# Substitutions in a minibinder against a pentapeptide repeat protein

The target is a pentapeptide repeat-containing protein from Desulfovibrionaceae.

Target sequence: MIWEAGDVCEGAVYDQLVCDEDIEEVSFTLCVFRNCSFQSCRFVDCVFDDCEFIQCNLSLVEFLRPILSDVRFVDSKMVGLDWSRILGFVAATVEGCIMRDNVFMNMNLTKKQFTSCDLSGSTFSNTKLNHTVFDDCDLSQCQFHQTDLRFANFATSRNYFIKAESNRLGKTVFSLPEATSLLANLDIVLE

Starting binder: GLSEEEQEELVAKIRDIIENGKEITDEELFKIGDLFNEIPEMTDEQLDLLHALRKHYIKQRKQ

The predicted pose of the binder on its target:
Amino acid sequence: MIWEAGDVCEGAVYDQLVCDEDIEEVSFTLCVFRNCSFQSCRFVDCVFDDCEFIQCNLSLVEFLRPILSDVRFVDSKMVGLDWSRILGFVAATVEGCIMRDNVFMNMNLTKKQFTSCDLSGSTFSNTKLNHTVFDDCDLSQCQFHQTDLRFANFATSRNYFIKAESNRLGKTVFSLPEATSLLANLDIVLE
Amino acid sequence: GLSEEEQEELVAKIRDIIENGKEITDEELFKIGDLFNEIPEMTDEQLDLLHALRKHYIKQRKQ
Repeated sequence: MIWEAGDVCEGAVYDQLVCDEDIEEVSFTLCVFRNCSFQSCRFVDCVFDDCEFIQCNLSLVEFLRPILSDVRFVDSKMVGLDWSRILGFVAATVEGCIMRDNVFMNMNLTKKQFTSCDLSGSTFSNTKLNHTVFDDCDLSQCQFHQTDLRFANFATSRNYFIKAESNRLGKTVFSLPEATSLLANLDIVLE
Repeated sequence: GLSEEEQEELVAKIRDIIENGKEITDEELFKIGDLFNEIPEMTDEQLDLLHALRKHYIKQRKQ
């Protein structure tokens, strides 16, 4: 057991850890997690402050009442995560990550940037994406329901399908050919 | 969605907590986060303020 409830971990570097236990009531400050696997772990009442996750497997992790501040996720596998109740995610860095089948429900992601991420199969529902930038992202099979996309930028992203009638648009930047998805409700045939 | 008046009240509350060193419970912190999700167009100032509140809470928790 690496951590105990109430632990405050500062400046630690964790390399190649494989953790399959729940981690409860631990505060991490200035910690770096490299090549670690937390697959299907639960973080309960944990704080991550100024932390980096590099080449980690965080797939199917459950966060219960987490606090994130100045966290970076880099080149990490984060499949099947639900971000809907995670404080501080909007400010977190996500770069080069596999974020398939993630859930973003009832969130305000204004000005959030996703960089070089695979977001395939993810759902954005009742979520504010104003000025959000999807830079070099794969958005295949993503669902956008009741989102606010004013000033959102998809110019360098691909494979998305966004219905105009269920989402709020305004100066939204699209790529081609994906912009043709806006015509989906017109009962027309595009060659 | 929060009205401009409600947003101003929320901002004032957060500033009071930070500037006067007030303690904040876990429940209050998450409730404030939920209210921020209701802001139609979040400004840089509001984002910075929420970030500052999280740092305040983290500092409180270490004591």

All structures and binding outcomes here are computed predictions, with no experimental measurement behind them.

Trial 1. The substitution p.Leu50Phe replaces a leucine in the binder's helix 3 that has no lasting contact with the target. Computationally, the binder carrying it binds more favorably than the starting design. Phe50 grazes target Leu87, and binder Phe36 now rests against target Val90, although binder Ile58 loses its contact with target Ile67. The larger ring probably reaches a nonpolar patch that leucine falls short of. This variant becomes the working design.

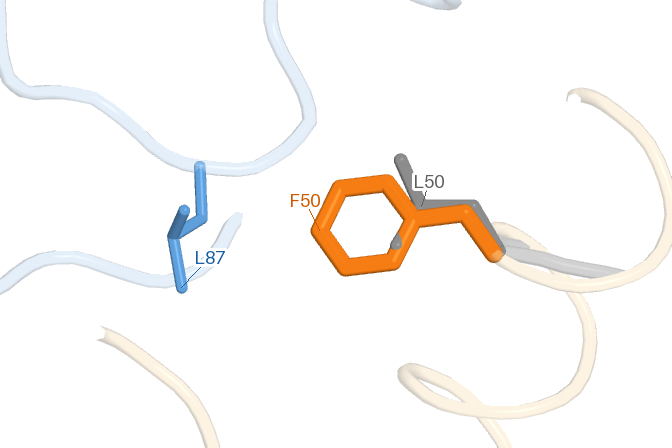
Close-up of p.Leu50Phe with target Leu87, showing the old side chain in gray, the new one in orange and the target in blue. In every panel, a dashed line is a polar contact in that particular model; a bond that most other predictions lack is treated as absent in the text.

Trial 2. Near the end of helix 3, p.Lys62Ser replaces a lysine that hydrogen-bonds to target Thr29. In this mutant, predicted target binding is diminished. Ser62 makes no consistent contact, which suggests that it is too short to reach Thr29. Losing a positive charge near target Glu10 and Asp49 may also matter. The working design keeps Lys62.

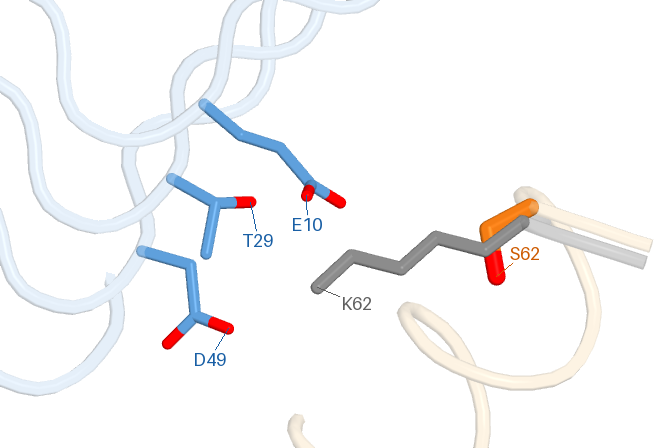
The p.Lys62Ser site with target Glu10, Thr29 and Asp49.

Trial 3. This trial pairs p.Pro40Thr with p.Lys62Arg. Binder Pro40, in the loop between helices 2 and 3, brushes target Lys128, Asn130, Asp148 and Arg150, while Lys62 bonds to target Thr29. The variant is predicted to bind the target about as well as the working design. Arg62 keeps the hydrogen bond and adds a salt bridge to target Glu10, and Thr40 stays peripheral. Elsewhere, binder Glu41 and Arg54 gain contact with target Asn130 and Leu87 respectively, while binder Phe36 leaves target Val90. Gains and losses may cancel, and neither substitution is carried forward.

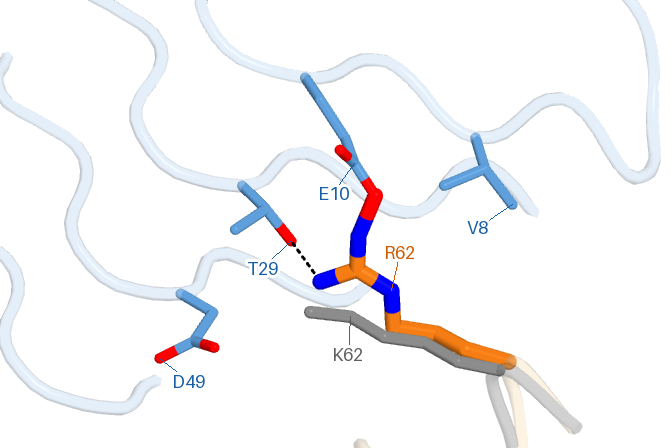
The p.Lys62Arg site with target Val8, Glu10, Thr29 and Asp49.

Trial 4. In the same binder loop, p.Ile39Arg replaces an isoleucine whose backbone hydrogen-bonds to target Asn108. Modelled affinity after the substitution stands below that of the working design. Arg39 only skims target Asn106, and the backbone bonds from binder positions 36 and 39 to Asn108 disappear, as does some packing on target Leu87 and Val90. New contacts from binder Met42, Leu47 and His51 apparently do not compensate. A long, charged side chain likely disturbs how the loop sits against the target. Ile39 stays.

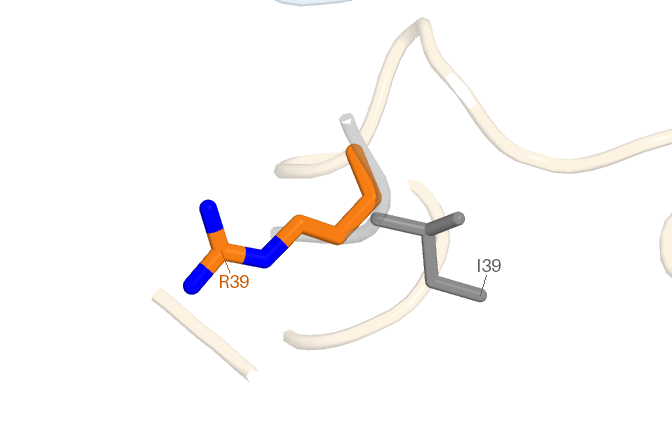
The p.Ile39Arg site, with the old binder overlaid on the new pose and no target residue near enough to draw.

Trial 5. In helix 3, p.His51Ser replaces a histidine that hydrogen-bonds to target Asp70. The expected effect is that binding gets neither stronger nor weaker. Ser51 gives up that bond and lightly touches target Ala91. The histidine's bond seems to contribute little, perhaps because binder Lys55 already engages the same aspartate. The working design is unchanged.

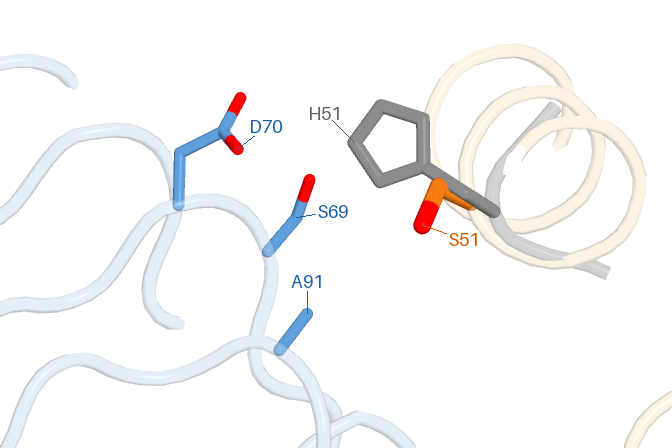
The p.His51Ser site with target Ser69, Asp70 and Ala91.

Trial 6. Here p.Glu41Lys comes with p.Lys62Gln. Binder Glu41, in the loop, forms a salt bridge with target Arg150, and Lys62 bonds to target Thr29. What the pair does in the prediction is reduce binding sharply. No reliable bound arrangement emerges, so there are no new contacts to read. Lys41 would plausibly repel the arginine, and Gln62 removes a charge beside acidic target residues, but their effects cannot be separated. Both are dropped.

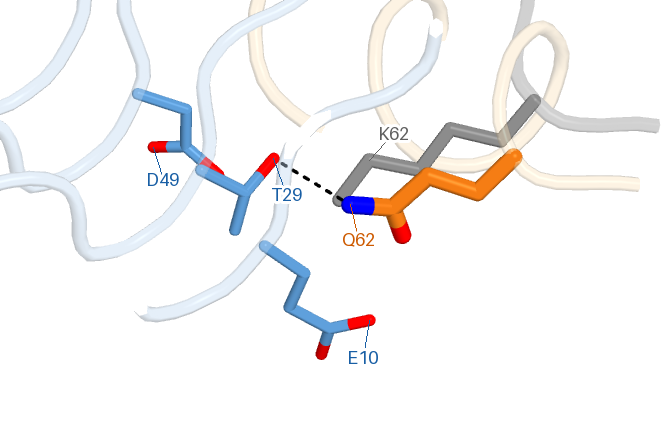
The p.Lys62Gln site with target Glu10, Thr29 and Asp49.

Trial 7. The substitution p.Lys55His replaces the helix 3 lysine that forms salt bridges with target Asp49, Asp50 and Asp70. Computationally, this binder binds less favorably than the working design. His55 retains only a faint contact with Asp49. Histidine is shorter and mostly uncharged at neutral pH, so it probably cannot satisfy this cluster of carboxylates. Lys55 is retained.

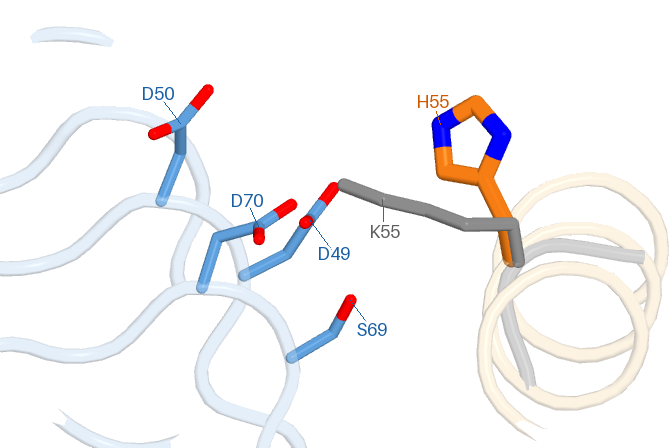
The p.Lys55His site with target Asp49, Asp50, Ser69 and Asp70.

Trial 8. This trial combines p.Ile39Val in the loop with p.Tyr57His in helix 3. The Ile39 backbone bonds to target Asn108, and Tyr57 lies against target Ile67. In the double mutant, predicted target binding is enhanced. Val39 keeps the backbone bond, while His57 hardly reaches Ile67. Binder Ile58 regains its packing on that isoleucine and binder Arg54 meets target Leu87, though binder Arg61 loses a hydrogen bond to the backbone of target Asp45. Valine, branched like isoleucine, may preserve the loop's shape while the smaller residues let helix 3 settle, but neither can be credited alone. Both enter the working design.

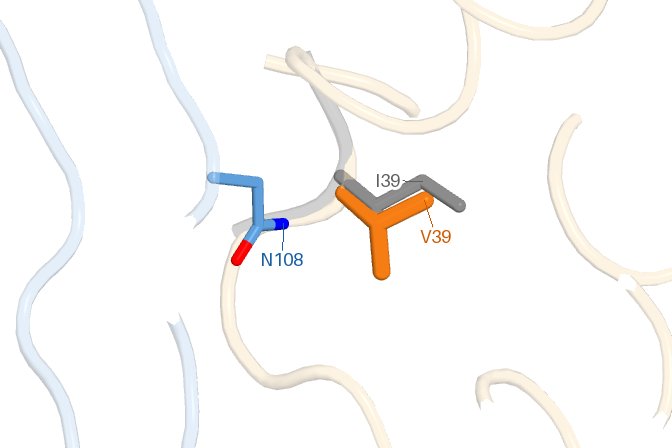
The p.Ile39Val site with target Asn108.

Trial 9. The substitutions are p.Gly1Asp and p.His51Asp. The binder's N-terminal glycine has no regular target contact, and His51 touches and hydrogen-bonds to target Asp70. The variant is predicted to bind the target better than the working design. Asp1 forms a salt bridge with target Lys128, Asp51 merely brushes target Ala91, and binder Leu47 gains packing on target Val90. The salt bridge is a plausible source of the gain, and trial 5 suggests that the histidine is dispensable, but neither aspartate is tested alone. Both are carried forward.

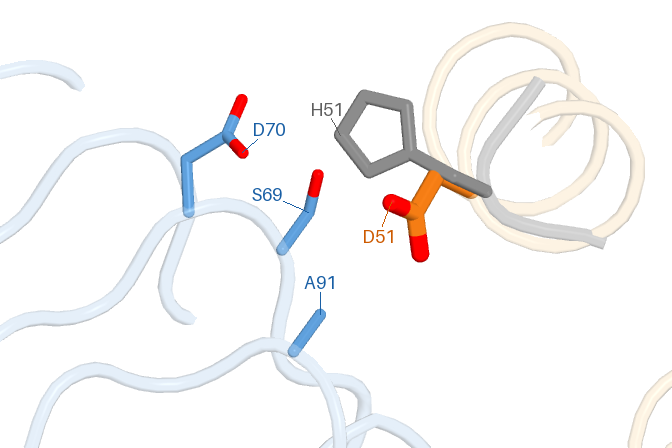
The p.His51Asp site with target Ser69, Asp70 and Ala91.

Trial 10. Here p.Asp34Trp accompanies p.His57Val. Binder Asp34, in helix 2, forms a salt bridge with target Arg85, and His57 grazes target Ile67. Computed affinity after these substitutions stands below that of the working design. Trp34 leans on target Leu87 and the salt bridge is gone, while Val57 touches Ile67 as lightly as histidine does. The added nonpolar contact probably fails to repay the lost charge pair, although valine's low helix propensity could also contribute. Neither is kept.

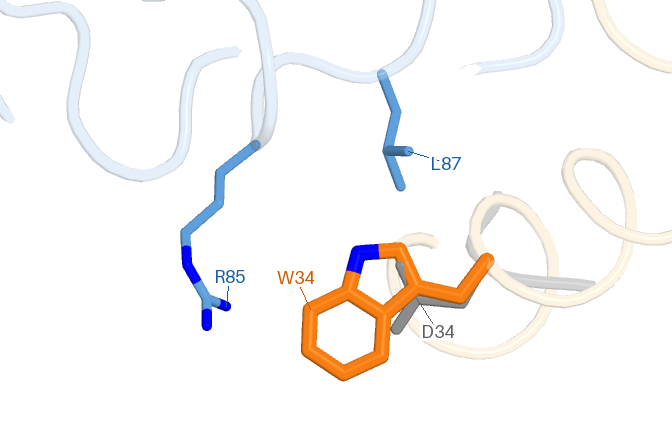
The p.Asp34Trp site with target Arg85 and Leu87.

Trial 11. This trial joins p.Leu29Trp to p.Val39Glu. Binder Leu29, in helix 2, nestles against target Ile67 and Leu87, and the Val39 backbone bonds to target Asn108. The expected effect is that binding gets much weaker. The complex cannot be modelled with confidence, so contacts offer no explanation. Tryptophan may be too bulky for the leucine's place, and a charge at position 39 may upset the loop, as arginine appears to in trial 4. The working design stays as it is.

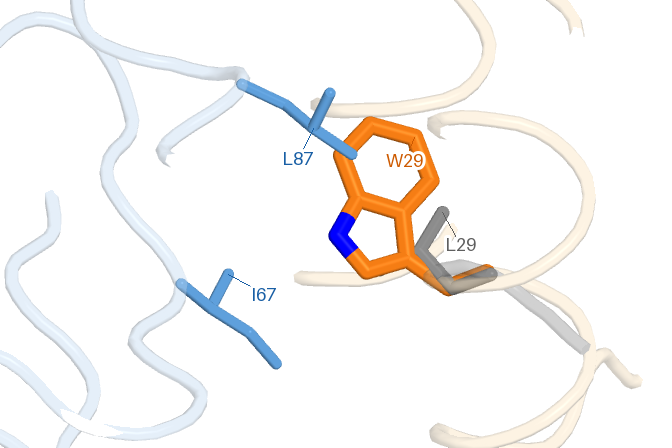
The p.Leu29Trp site with target Ile67 and Leu87.

Trial 12. The substitutions are p.Phe30Gln and p.Lys55Tyr. Binder Phe30, in helix 2, lies across target Arg65, Ile67 and Leu87, while Lys55 pairs with the target's aspartate cluster. What they do in the model is reduce binding greatly, and the binder's placement becomes uncertain. Removing a hydrophobic anchor and a charged one together is the likely cause, though only position 55 has separate evidence, from trial 7. Both are discarded.

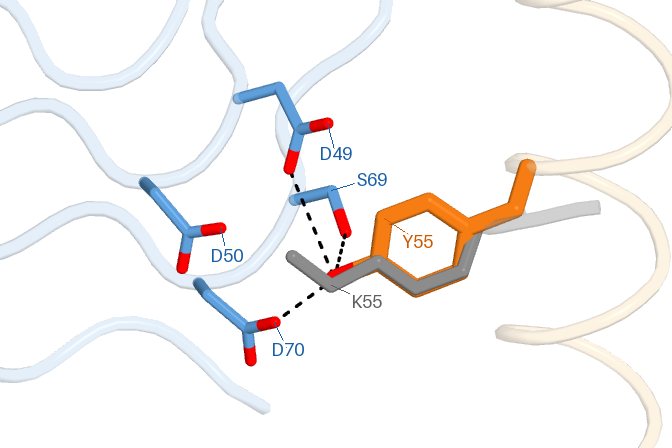
The p.Lys55Tyr site with target Asp49, Asp50, Ser69 and Asp70.

Trial 13. Within helix 3, p.Asp51Met is paired with p.Ile58Tyr. Asp51 only skims target Ala91, whereas Ile58 fits against target Val47, Asp49 and Ile67. Computationally, the binder carrying both binds far less favorably than the working design. There is no trustworthy complex to inspect. Since position 51 accommodates histidine, serine and aspartate, crowding by Tyr58 is the likelier cause, although methionine is not ruled out. Neither is adopted.

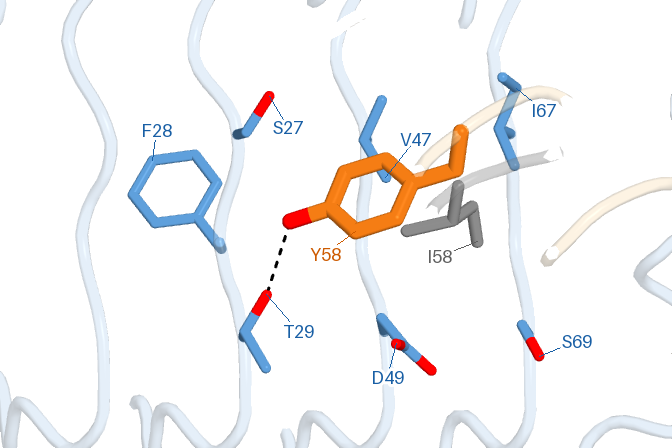
The p.Ile58Tyr site with nearby target residues, including Thr29, Val47, Asp49 and Ile67.

Trial 14. This trial combines p.Val39Gly with p.Asp44Ala. The Val39 backbone bonds to target Asn108, and Asp44, early in helix 3, forms a salt bridge with target Lys111. In this mutant, predicted target binding is greatly diminished. Gly39 keeps the backbone bond, but Ala44 loses touch with the target and the binder shifts. Binder Glu38 and Met42 find new hydrogen bonds, while binder Asp1, Leu29 and Phe36 lose their links to target Lys128, Leu87 and Asn108 respectively. A more flexible loop and the missing charge pair may both contribute. Val39 and Asp44 stay.

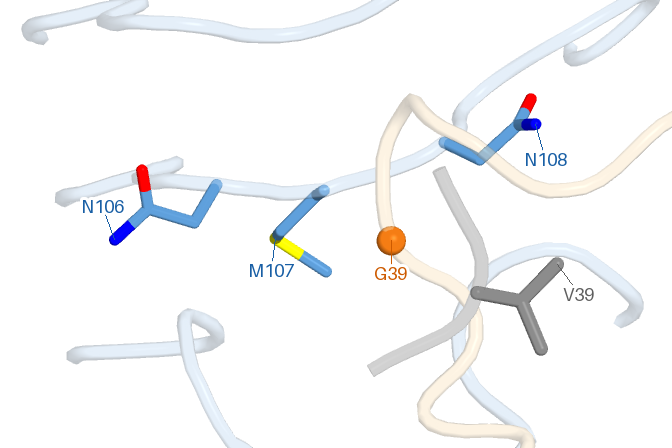
The p.Val39Gly site with target Asn106, Met107 and Asn108, the old binder overlaid on the new pose.

Trial 15. The substitutions are p.Met42Glu and p.Lys55Asn. Binder Met42, in the loop, rests on target Asn108 and Thr110, and Lys55 bridges the target's aspartate cluster. The variant is predicted to bind the target far worse than the working design. The binder moves, Asn55 holds no stable contact, and Glu42 takes over from binder Asp1 in pairing with target Lys128. Binder Leu29 leaves target Ile67, binder Phe30 trades target Arg65 for Arg85, and the loop makes new backbone bonds. Losing Lys55 probably explains part of the decline, and Glu42 may draw the loop out of place. Neither is kept.

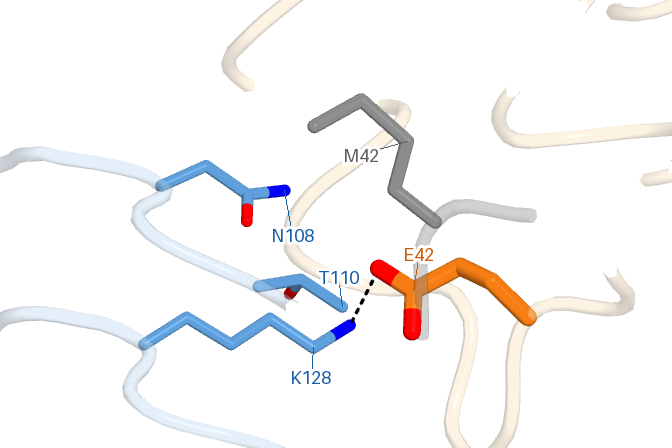
The p.Met42Glu site with target Asn108, Thr110 and Lys128.

The best design overall is the working design from trial 9, carrying p.Gly1Asp, p.Ile39Val, p.Leu50Phe, p.His51Asp and p.Tyr57His. It is predicted to bind far better than the starting binder, with a confidently modelled interface.

Final binder: DLSEEEQEELVAKIRDIIENGKEITDEELFKIGDLFNEVPEMTDEQLDLFDALRKHHIKQRKQ

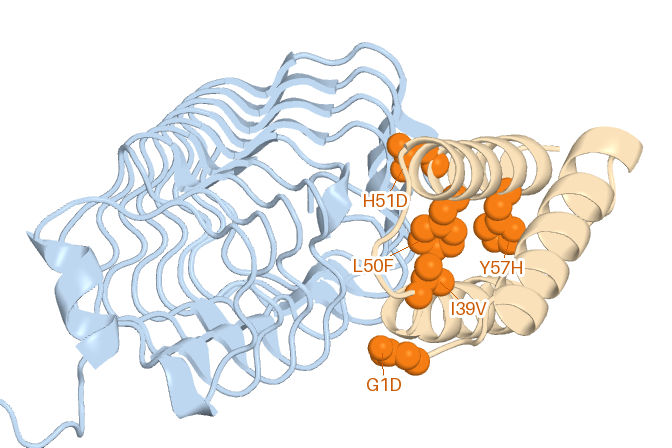
The whole final complex, with the target pale blue, the binder pale orange and the side chains that differ from the start as orange spheres.

The predictions favor a binder that covers target Val47, Ile67, Leu87 and Val90 with nonpolar side chains, here Leu29, Phe30, Leu47, Phe50 and Ile58. Around these they favor complementary charges, most clearly Lys55 against target Asp49, Asp50 and Asp70. A long, basic side chain suits binder position 62 near target Thr29, and acidic residues at binder positions 1, 34, 41 and 44 face target Lys128, Arg85, Arg150 and Lys111 respectively. The binder also holds target Asn108 through Asn37, Met42 and the backbones of Phe36 and residue 39, where a branched, nonpolar side chain is preferred. Binder position 51 appears comparatively tolerant.

Single substitutions argue against arginine at binder position 39, histidine at 55 and serine at 62. With less certainty, because the evidence comes from paired substitutions, the predictions also disfavor bulky aromatics at 29 or 58, polar replacements at 30 or 42, glycine or glutamate at 39, and loss of the negative charge at 34, 41 or 44.